# Mutating a nanobody against a Schistosoma thioredoxin domain-containing protein

Target, a Schistosoma thioredoxin domain-containing protein (possibly a single domain of it): MNIRVILCERCGPCKILGPRLENIMKSYMNSVLLAKVDVDQLDTVAEKYKIKVVPTVISIKNGKEIERFEGAKEEEFIRRKIEYVLAHNG

Starting nanobody binder, numbered sequentially along the chain: QVQLQESGGGLVQAGGSLRLSCAVSGSFFYFYSSGWYRQAPGKQREFVASITSGGSTNYRDSVKGRFTISRDNAKNTVYLQMNSLKPEDTAVYYCNAIVPKSPGSPAAYLYWGQGTQVTVSS

The predicted pose of the binder on its target:
Amino acid sequence: MNIRVILCERCGPCKILGPRLENIMKSYMNSVLLAKVDVDQLDTVAEKYKIKVVPTVISIKNGKEIERFEGAKEEEFIRRKIEYVLAHNG
Amino acid sequence: QVQLQESGGGLVQAGGSLRLSCAVSGSFFYFYSSGWYRQAPGKQREFVASITSGGSTNYRDSVKGRFTISRDNAKNTVYLQMNSLKPEDTAVYYCNAIVPKSPGSPAAYLYWGQGTQVTVSS
């Protein structure tokens, strides 16, 4: 399972979410890969995923987007989303 | 709800100068940052310059020393001063802005303008 975070380091919510995700990933190191993507460096990613809001977190399993959420959500919300995607058999 | 309007493009001889403007209007409280991007025919869009609300700037290496980004907070306008223009700078120039959904929001909108053509003749 891969989590791709589309963020802009120039925005406050993105600065909050980044460290929060890194801390959460300590609980999932064997199951989840985290990749951070800055829209200013890879603006083609914003077009590919039709990004209109930052930060946006995209969960990918078997090369397919399973779910996404927008904004710097709280840790409990993020953990529930990770568990949902890990249990997903699609 | 937020609109970005670029202006100031045109035809200029190599070595000349242009100043691009990006006016940010509509219903918003403030914007975090703005940037300029460009796309030449048959190429992918590429970063040119950015500026934060605090005034910090960043530039593509190939334009450093020639281009200057600035902002006028009173007018909600971002400028790109382009000096010593080269034919390689020919492109459609786009601006963007990152606008919080509301003060203190955990999320921000990413808005783009329609683009303005810059053509540099040799």

All structures and binding outcomes here were computed, not measured.

## Design 1

The first mutations were S33Q in CDR1 and P106A in CDR3. Binder S33 had hydrogen-bonded to target R10, while P106 lay against target A72, joined by a backbone hydrogen bond. Predicted affinity was much higher, and this design became the parent.

Q33 bonded to both target R10 and D40 and packed against C8. Binder S50 also gained bonds to R10 and D40, although binder Y37 and R45 lost links to target D40 and D43. Since A106 kept proline's contacts, glutamine's longer reach seemed the likelier cause, but it was not tested alone.

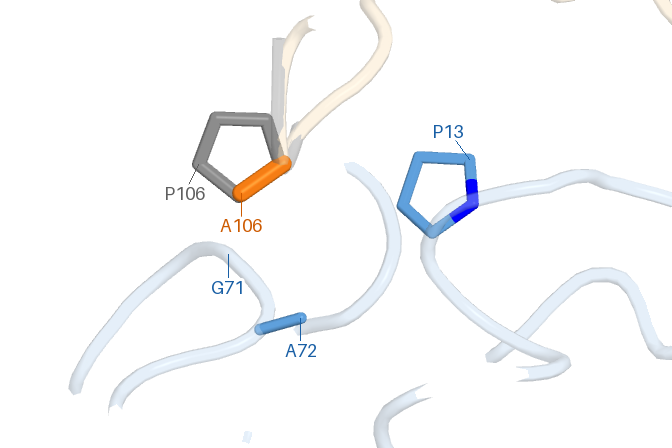
P106A beside target P13, G71 and A72, with the old side chain gray, the new one orange and target residues blue. Here and below, any dashes link polar atoms that lie close in one sampled model; the discussion ignores those that don't recur across predictions.

## Design 2

Q33V removed the amide that bonded to target R10 and D40, and N58Q lengthened a CDR2 residue also bonded to D40. A108L and Y109R changed CDR3 residues that met the backbone of target V54 and the side chain of V53, respectively.

The set was predicted to impair binding severely, and no reliable pose emerged. Valine's side chain cannot hydrogen-bond, which may have contributed.

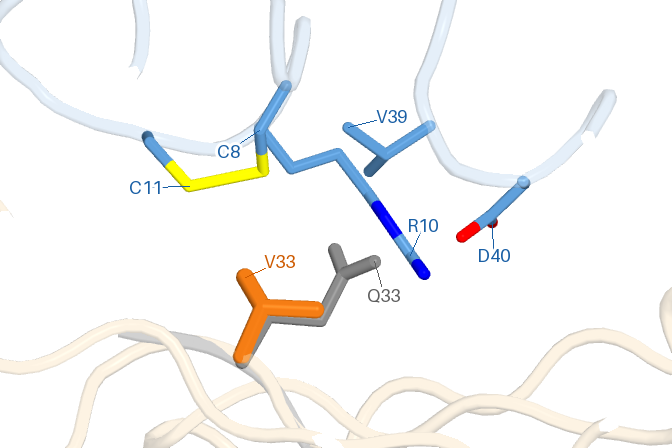
Q33V overlaid on the parent's pose, near target C8, R10 and D40.

## Design 3

I98W and Y109N altered two CDR3 packing residues: I98 rested on target C8 and C11, and Y109 on V53. Predicted affinity fell sharply, and the binder could not be placed with confidence. Tryptophan may have crowded the cysteines, while small, polar asparagine would cover valine poorly.

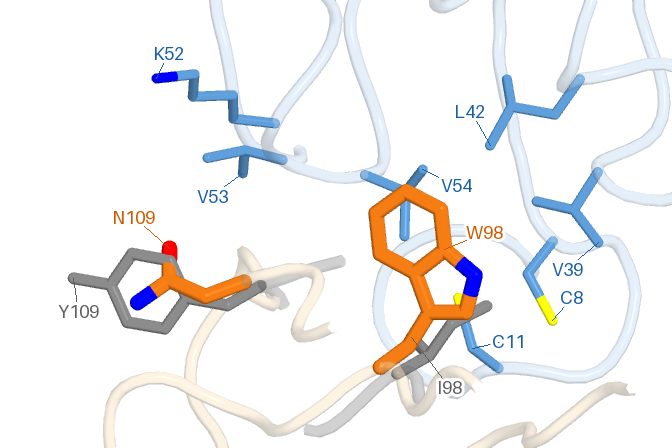
I98W and Y109N with target C8, C11 and V53.

## Design 4

This design combined Y32I, S50E, S105D and A107Y. Binder Y32 had packed against target C11 and P13, and S50 had bonded to R10 and D40. Binder S105 grazed target P13, as did A107, which also skimmed V53, V54, P55 and G71.

It was far inferior by the score, with no dependable pose. Glutamate near target D40 could have been repelled, and tyrosine may not have fitted at 107.

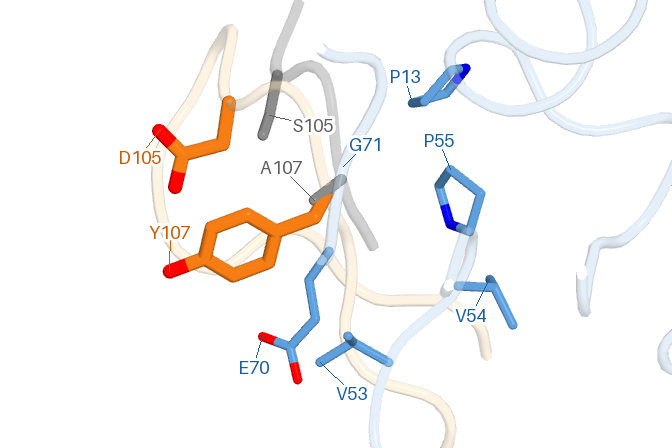
A107Y and S105D near target P13, V53, P55 and G71.

## Design 5

Q33R and S50L replaced two residues that each bonded to target R10 and D40. They came with T57S, at the edge of target R10, and L110V, where the backbone paired with target K52. Together they were predicted to be strongly deleterious.

R33 formed a salt bridge with target D40, and V110 added packing on V39, K52 and V54. However, neither R33 nor L50 hydrogen-bonded to target R10, and binder T52 lost its contact there. The new contacts apparently could not replace that polar network.

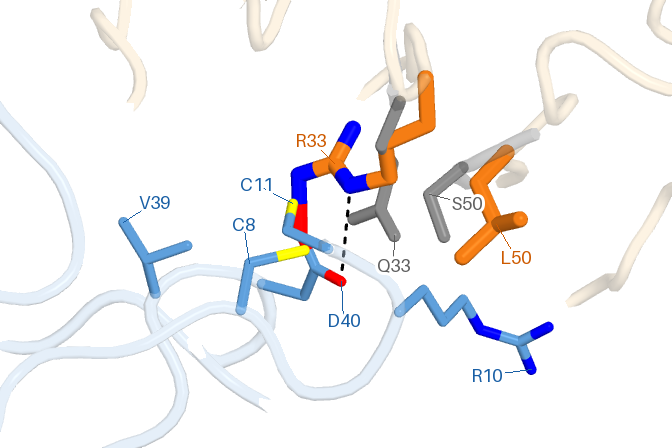
Q33R and S50L with target C8, R10 and D40.

## Design 6

Next came Y32R, S56G, Y109F and L110G. Binder Y32 had covered target C11 and P13, S56 had brushed R10, Y109 had rested on V53, and L110 had paired with the K52 backbone.

Predicted affinity was much lower, and the pose was uncertain. Glycine may have loosened the backbone pairing at 110, though no single mutation could be blamed.

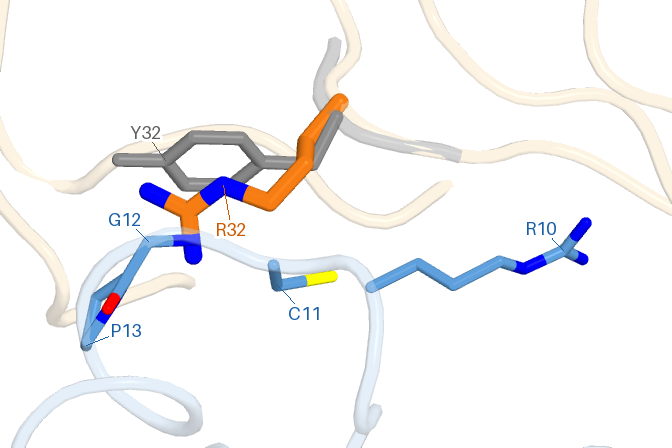
Y32R superimposed on the parent's pose, beside target C11, G12 and P13.

## Design 7

F31L changed a residue with no lasting target contact, and A106P restored proline beside target A72. Q33R and N58K put positive charges at two positions that had bonded to target D40. The combination was predicted to impair binding.

R33 made salt bridges with target D38 and D40, but K58 hardly reached D40, and positions 33 and 50 both lost their bonds to target R10. As in design 5, arginine at 33 seemed to serve the acidic residues at the expense of R10.

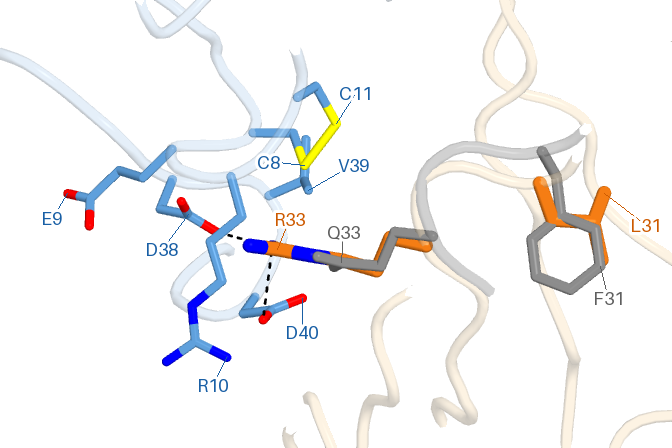
Q33R and F31L, with target R10, D38 and D40.

## Design 8

The mutations were T57S, N58R, S105Y and L110G. Binder T57 and S105 had lightly touched target R10 and P13, respectively, while N58 bonded to D40 and L110 to the K52 backbone.

The design was markedly inferior by the score and yielded no trustworthy pose. It shared L110G with design 6, which cast suspicion on glycine there but said little about the other mutations.

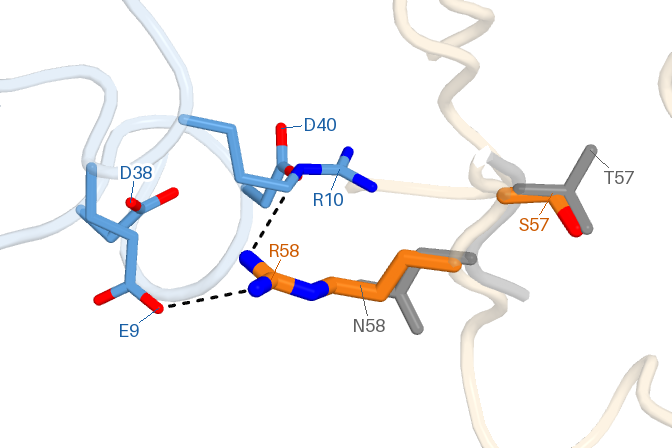
N58R and T57S near target E9, R10, D38 and D40.

## Design 9

S56H enlarged a residue bordering target R10, and I98N made the contact with target C8 and C11 polar. Y109W and L110F placed larger rings where the binder met target V53 and K52.

Predicted affinity dropped steeply, leaving no credible pose to inspect. Lost nonpolar packing at 98 or crowding at 109 and 110 were plausible causes.

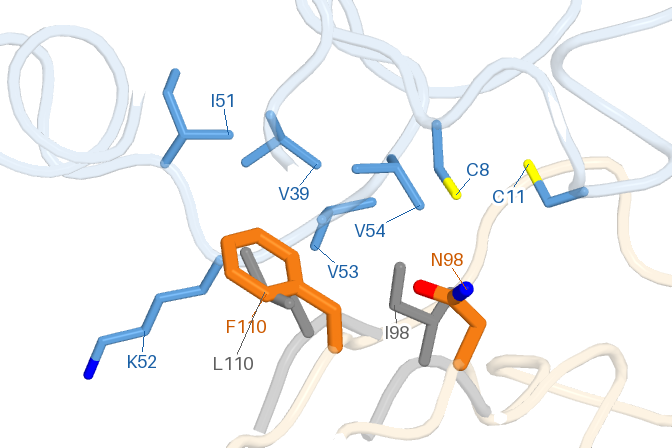
L110F and I98N with target C8, C11, K52 and V54.

## Design 10

F28D changed a residue away from the target, and Y32F removed the hydroxyl from the ring on target C11 and P13. N58R replaced a hydrogen-bond partner of target D40, and S105E altered a glancing contact with P13. These mutations were predicted to be beneficial, making this the new parent.

F32 kept the packing, and D28 and E105 added no contacts. R58 formed salt bridges with target E9 and D40 and packed against R10 despite their like charges. Those bridges probably helped, although N58R had not rescued design 8.

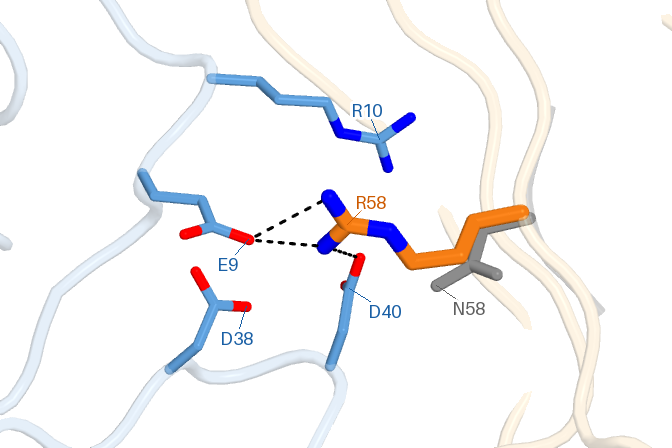
N58R among target E9, R10, D38 and D40.

## Design 11

F31L changed a residue without steady target contact, and T52S trimmed a CDR2 side chain lying against target R10. The pair was predicted to be neutral, so the parent stayed. L31 remained out of contact and S52 still packed on target R10, suggesting that threonine's methyl group was dispensable.

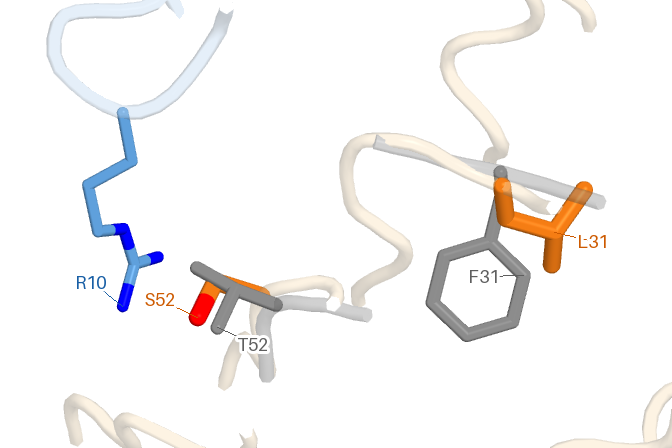
T52S and F31L, with target R10.

## Design 12

F32Y returned the hydroxyl to the ring over target C11 and P13, while R58P removed the side chain bridging target E9 and D40. Predicted affinity was lower.

Y32 packed as before, but P58 only skimmed target R10 and D40, and binder S50 lost its bond to R10. The missing polar interactions were the most likely explanation.

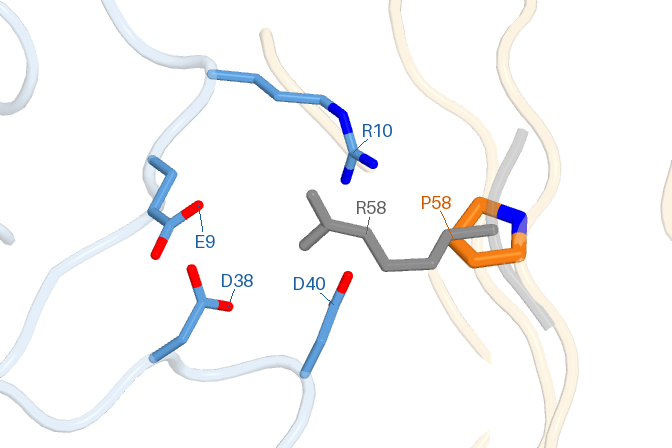
R58P near target E9, R10, D38 and D40.

## Design 13

This design carried F32R, T52L, S56L and I98L. Binder F32 had packed on target C11 and P13, and I98 on C8, C11 and V39. Binder T52 lay against target R10, to which the S56 backbone bonded. The result was inferior by the score.

R32 and L52 kept their predecessors' contacts, but L56 lost its bond and L98 left the cysteines, packing on target V39 and V54. Binder Q33 lost target C8 and R10, and R58 lost its bridge to E9. New bonds from binder Y37 to the target backbone evidently did not compensate.

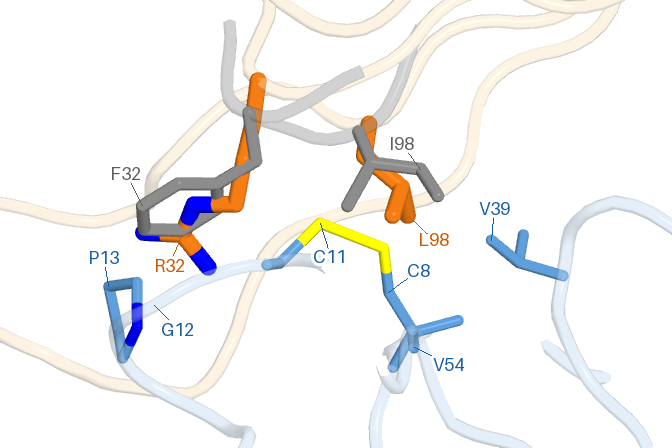
I98L and F32R with target C8, C11, P13, V39 and V54.

## Design 14

R58N reverted the residue bridging target E9 and D40, and A107M extended a side chain that had lightly touched the surface around target V53 and G71. The pair was predicted to be deleterious.

M107 packed against target V53, E70 and G71, but N58 offered only a hydrogen bond to D40. With design 12, this suggested that arginine at 58 mattered, though methionine may have had its own cost.

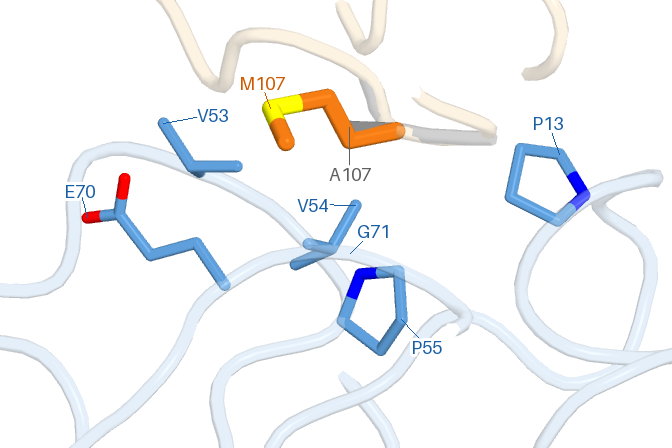
A107M beside target V53, E70 and G71.

## Design 15

F31L and T52S were tried again, now with P100A and K101D in CDR3. Binder F31 and P100 had no stable target contacts, T52 rested on target R10, and K101 just reached target E70. The set was predicted to improve binding, and this design became the parent.

Neither A100 nor D101 held a target contact. Binder F32 gained packing on target G12, and binder E46 moved against the like-charged target D43. Binder R45 lost a salt bridge to target E47, and A106 lost its packing on A72. Because F31L and T52S had been neutral together, the gain probably involved the CDR3 pair, but the contacts did not explain it.

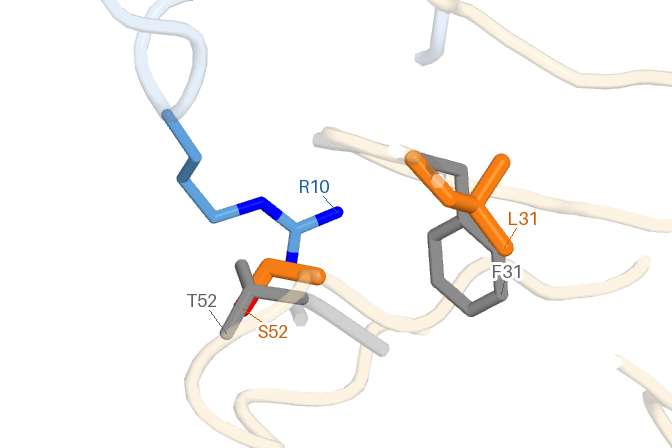
T52S and F31L shown with target R10.

## Design 16

G104D, E105S, A106N and A107P rewrote a stretch of CDR3. Binder G104, E105 and A107 had made faint contacts around target P13 and I16, and A106 had paired backbones with target A72. Predicted affinity was far lower.

N106 packed on target P13, G71 and A72 and bonded to the A72 backbone, but the backbone-to-backbone bond was gone. P107 packed on target V53, while binder F32 lost target G12. Removing glycine and adding proline may have strained the loop.

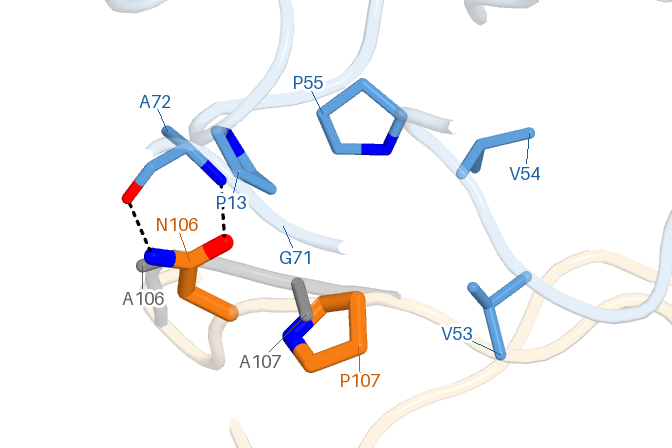
A106N and A107P near target P13, V53, G71 and A72.

## Design 17

F32K replaced the ring on target C11, G12 and P13, and R58K replaced the arginine that now bridged target E9, D38 and D40. A106V and A108K changed residues whose backbones bonded to target A72 and V54.

The mutations were predicted to impair binding greatly, and no convincing pose was found. Lysine may have matched arginine's spread of bonds poorly, but any of the changes could have contributed.

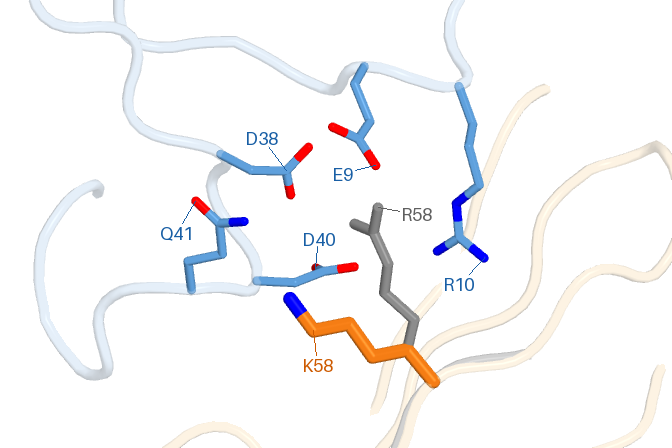
R58K laid onto the parent's pose, with target E9, R10, D38 and D40.

## The final design and what the target wants

Design 15 was the best overall, with a confidently modelled interface and much higher predicted affinity than the start. It carried F28D, F31L, Y32F, S33Q, T52S, N58R, P100A, K101D, S105E and P106A.

Final binder: QVQLQESGGGLVQAGGSLRLSCAVSGSDFYLFQSGWYRQAPGKQREFVASISSGGSTRYRDSVKGRFTISRDNAKNTVYLQMNSLKPEDTAVYYCNAIVADSPGEAAAYLYWGQGTQVTVSS

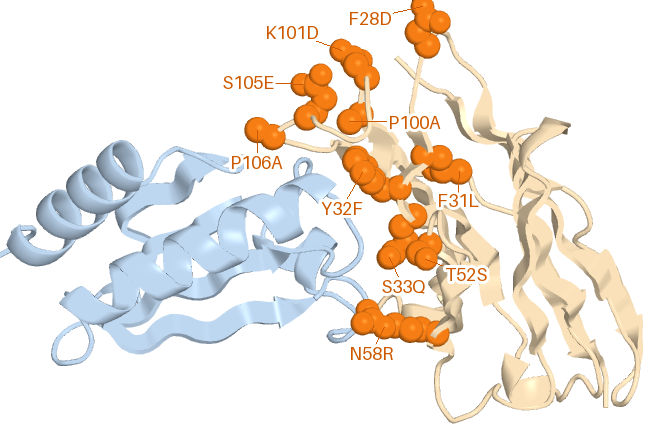
The final complex, with the target pale blue, the binder pale orange and side chains that differ from the start as orange spheres.

The predictions favored a polar network around target R10 and D40. Binder Q33 and S50, both neutral, bonded to each of them, S56 bonded to R10, and serine or threonine at 52 packed against it. Arginine suited position 58, where it reached target E9, D38 and D40. Framework residues Y37, F47 and R60 added contacts with target V39, D40 and D43, respectively.

They also favored an aromatic ring at binder 32 over target C11 and P13, isoleucine at 98 against C8 and C11, and tyrosine at 109 on V53. Binder A106, A108 and L110 held CDR3 through backbone bonds to target A72, V54 and K52, so the loop's shape probably mattered alongside its side chains.

The predictions disfavored designs with arginine or valine at 33, replacements for S50, I98 or Y109, loss of R58, glycine at 110, or a substitute for alanine at 107. These changes were all tested alongside others, so each warning is an inference. Extra contacts did not raise predicted affinity when they came with losses in the R10 network or the backbone pairing.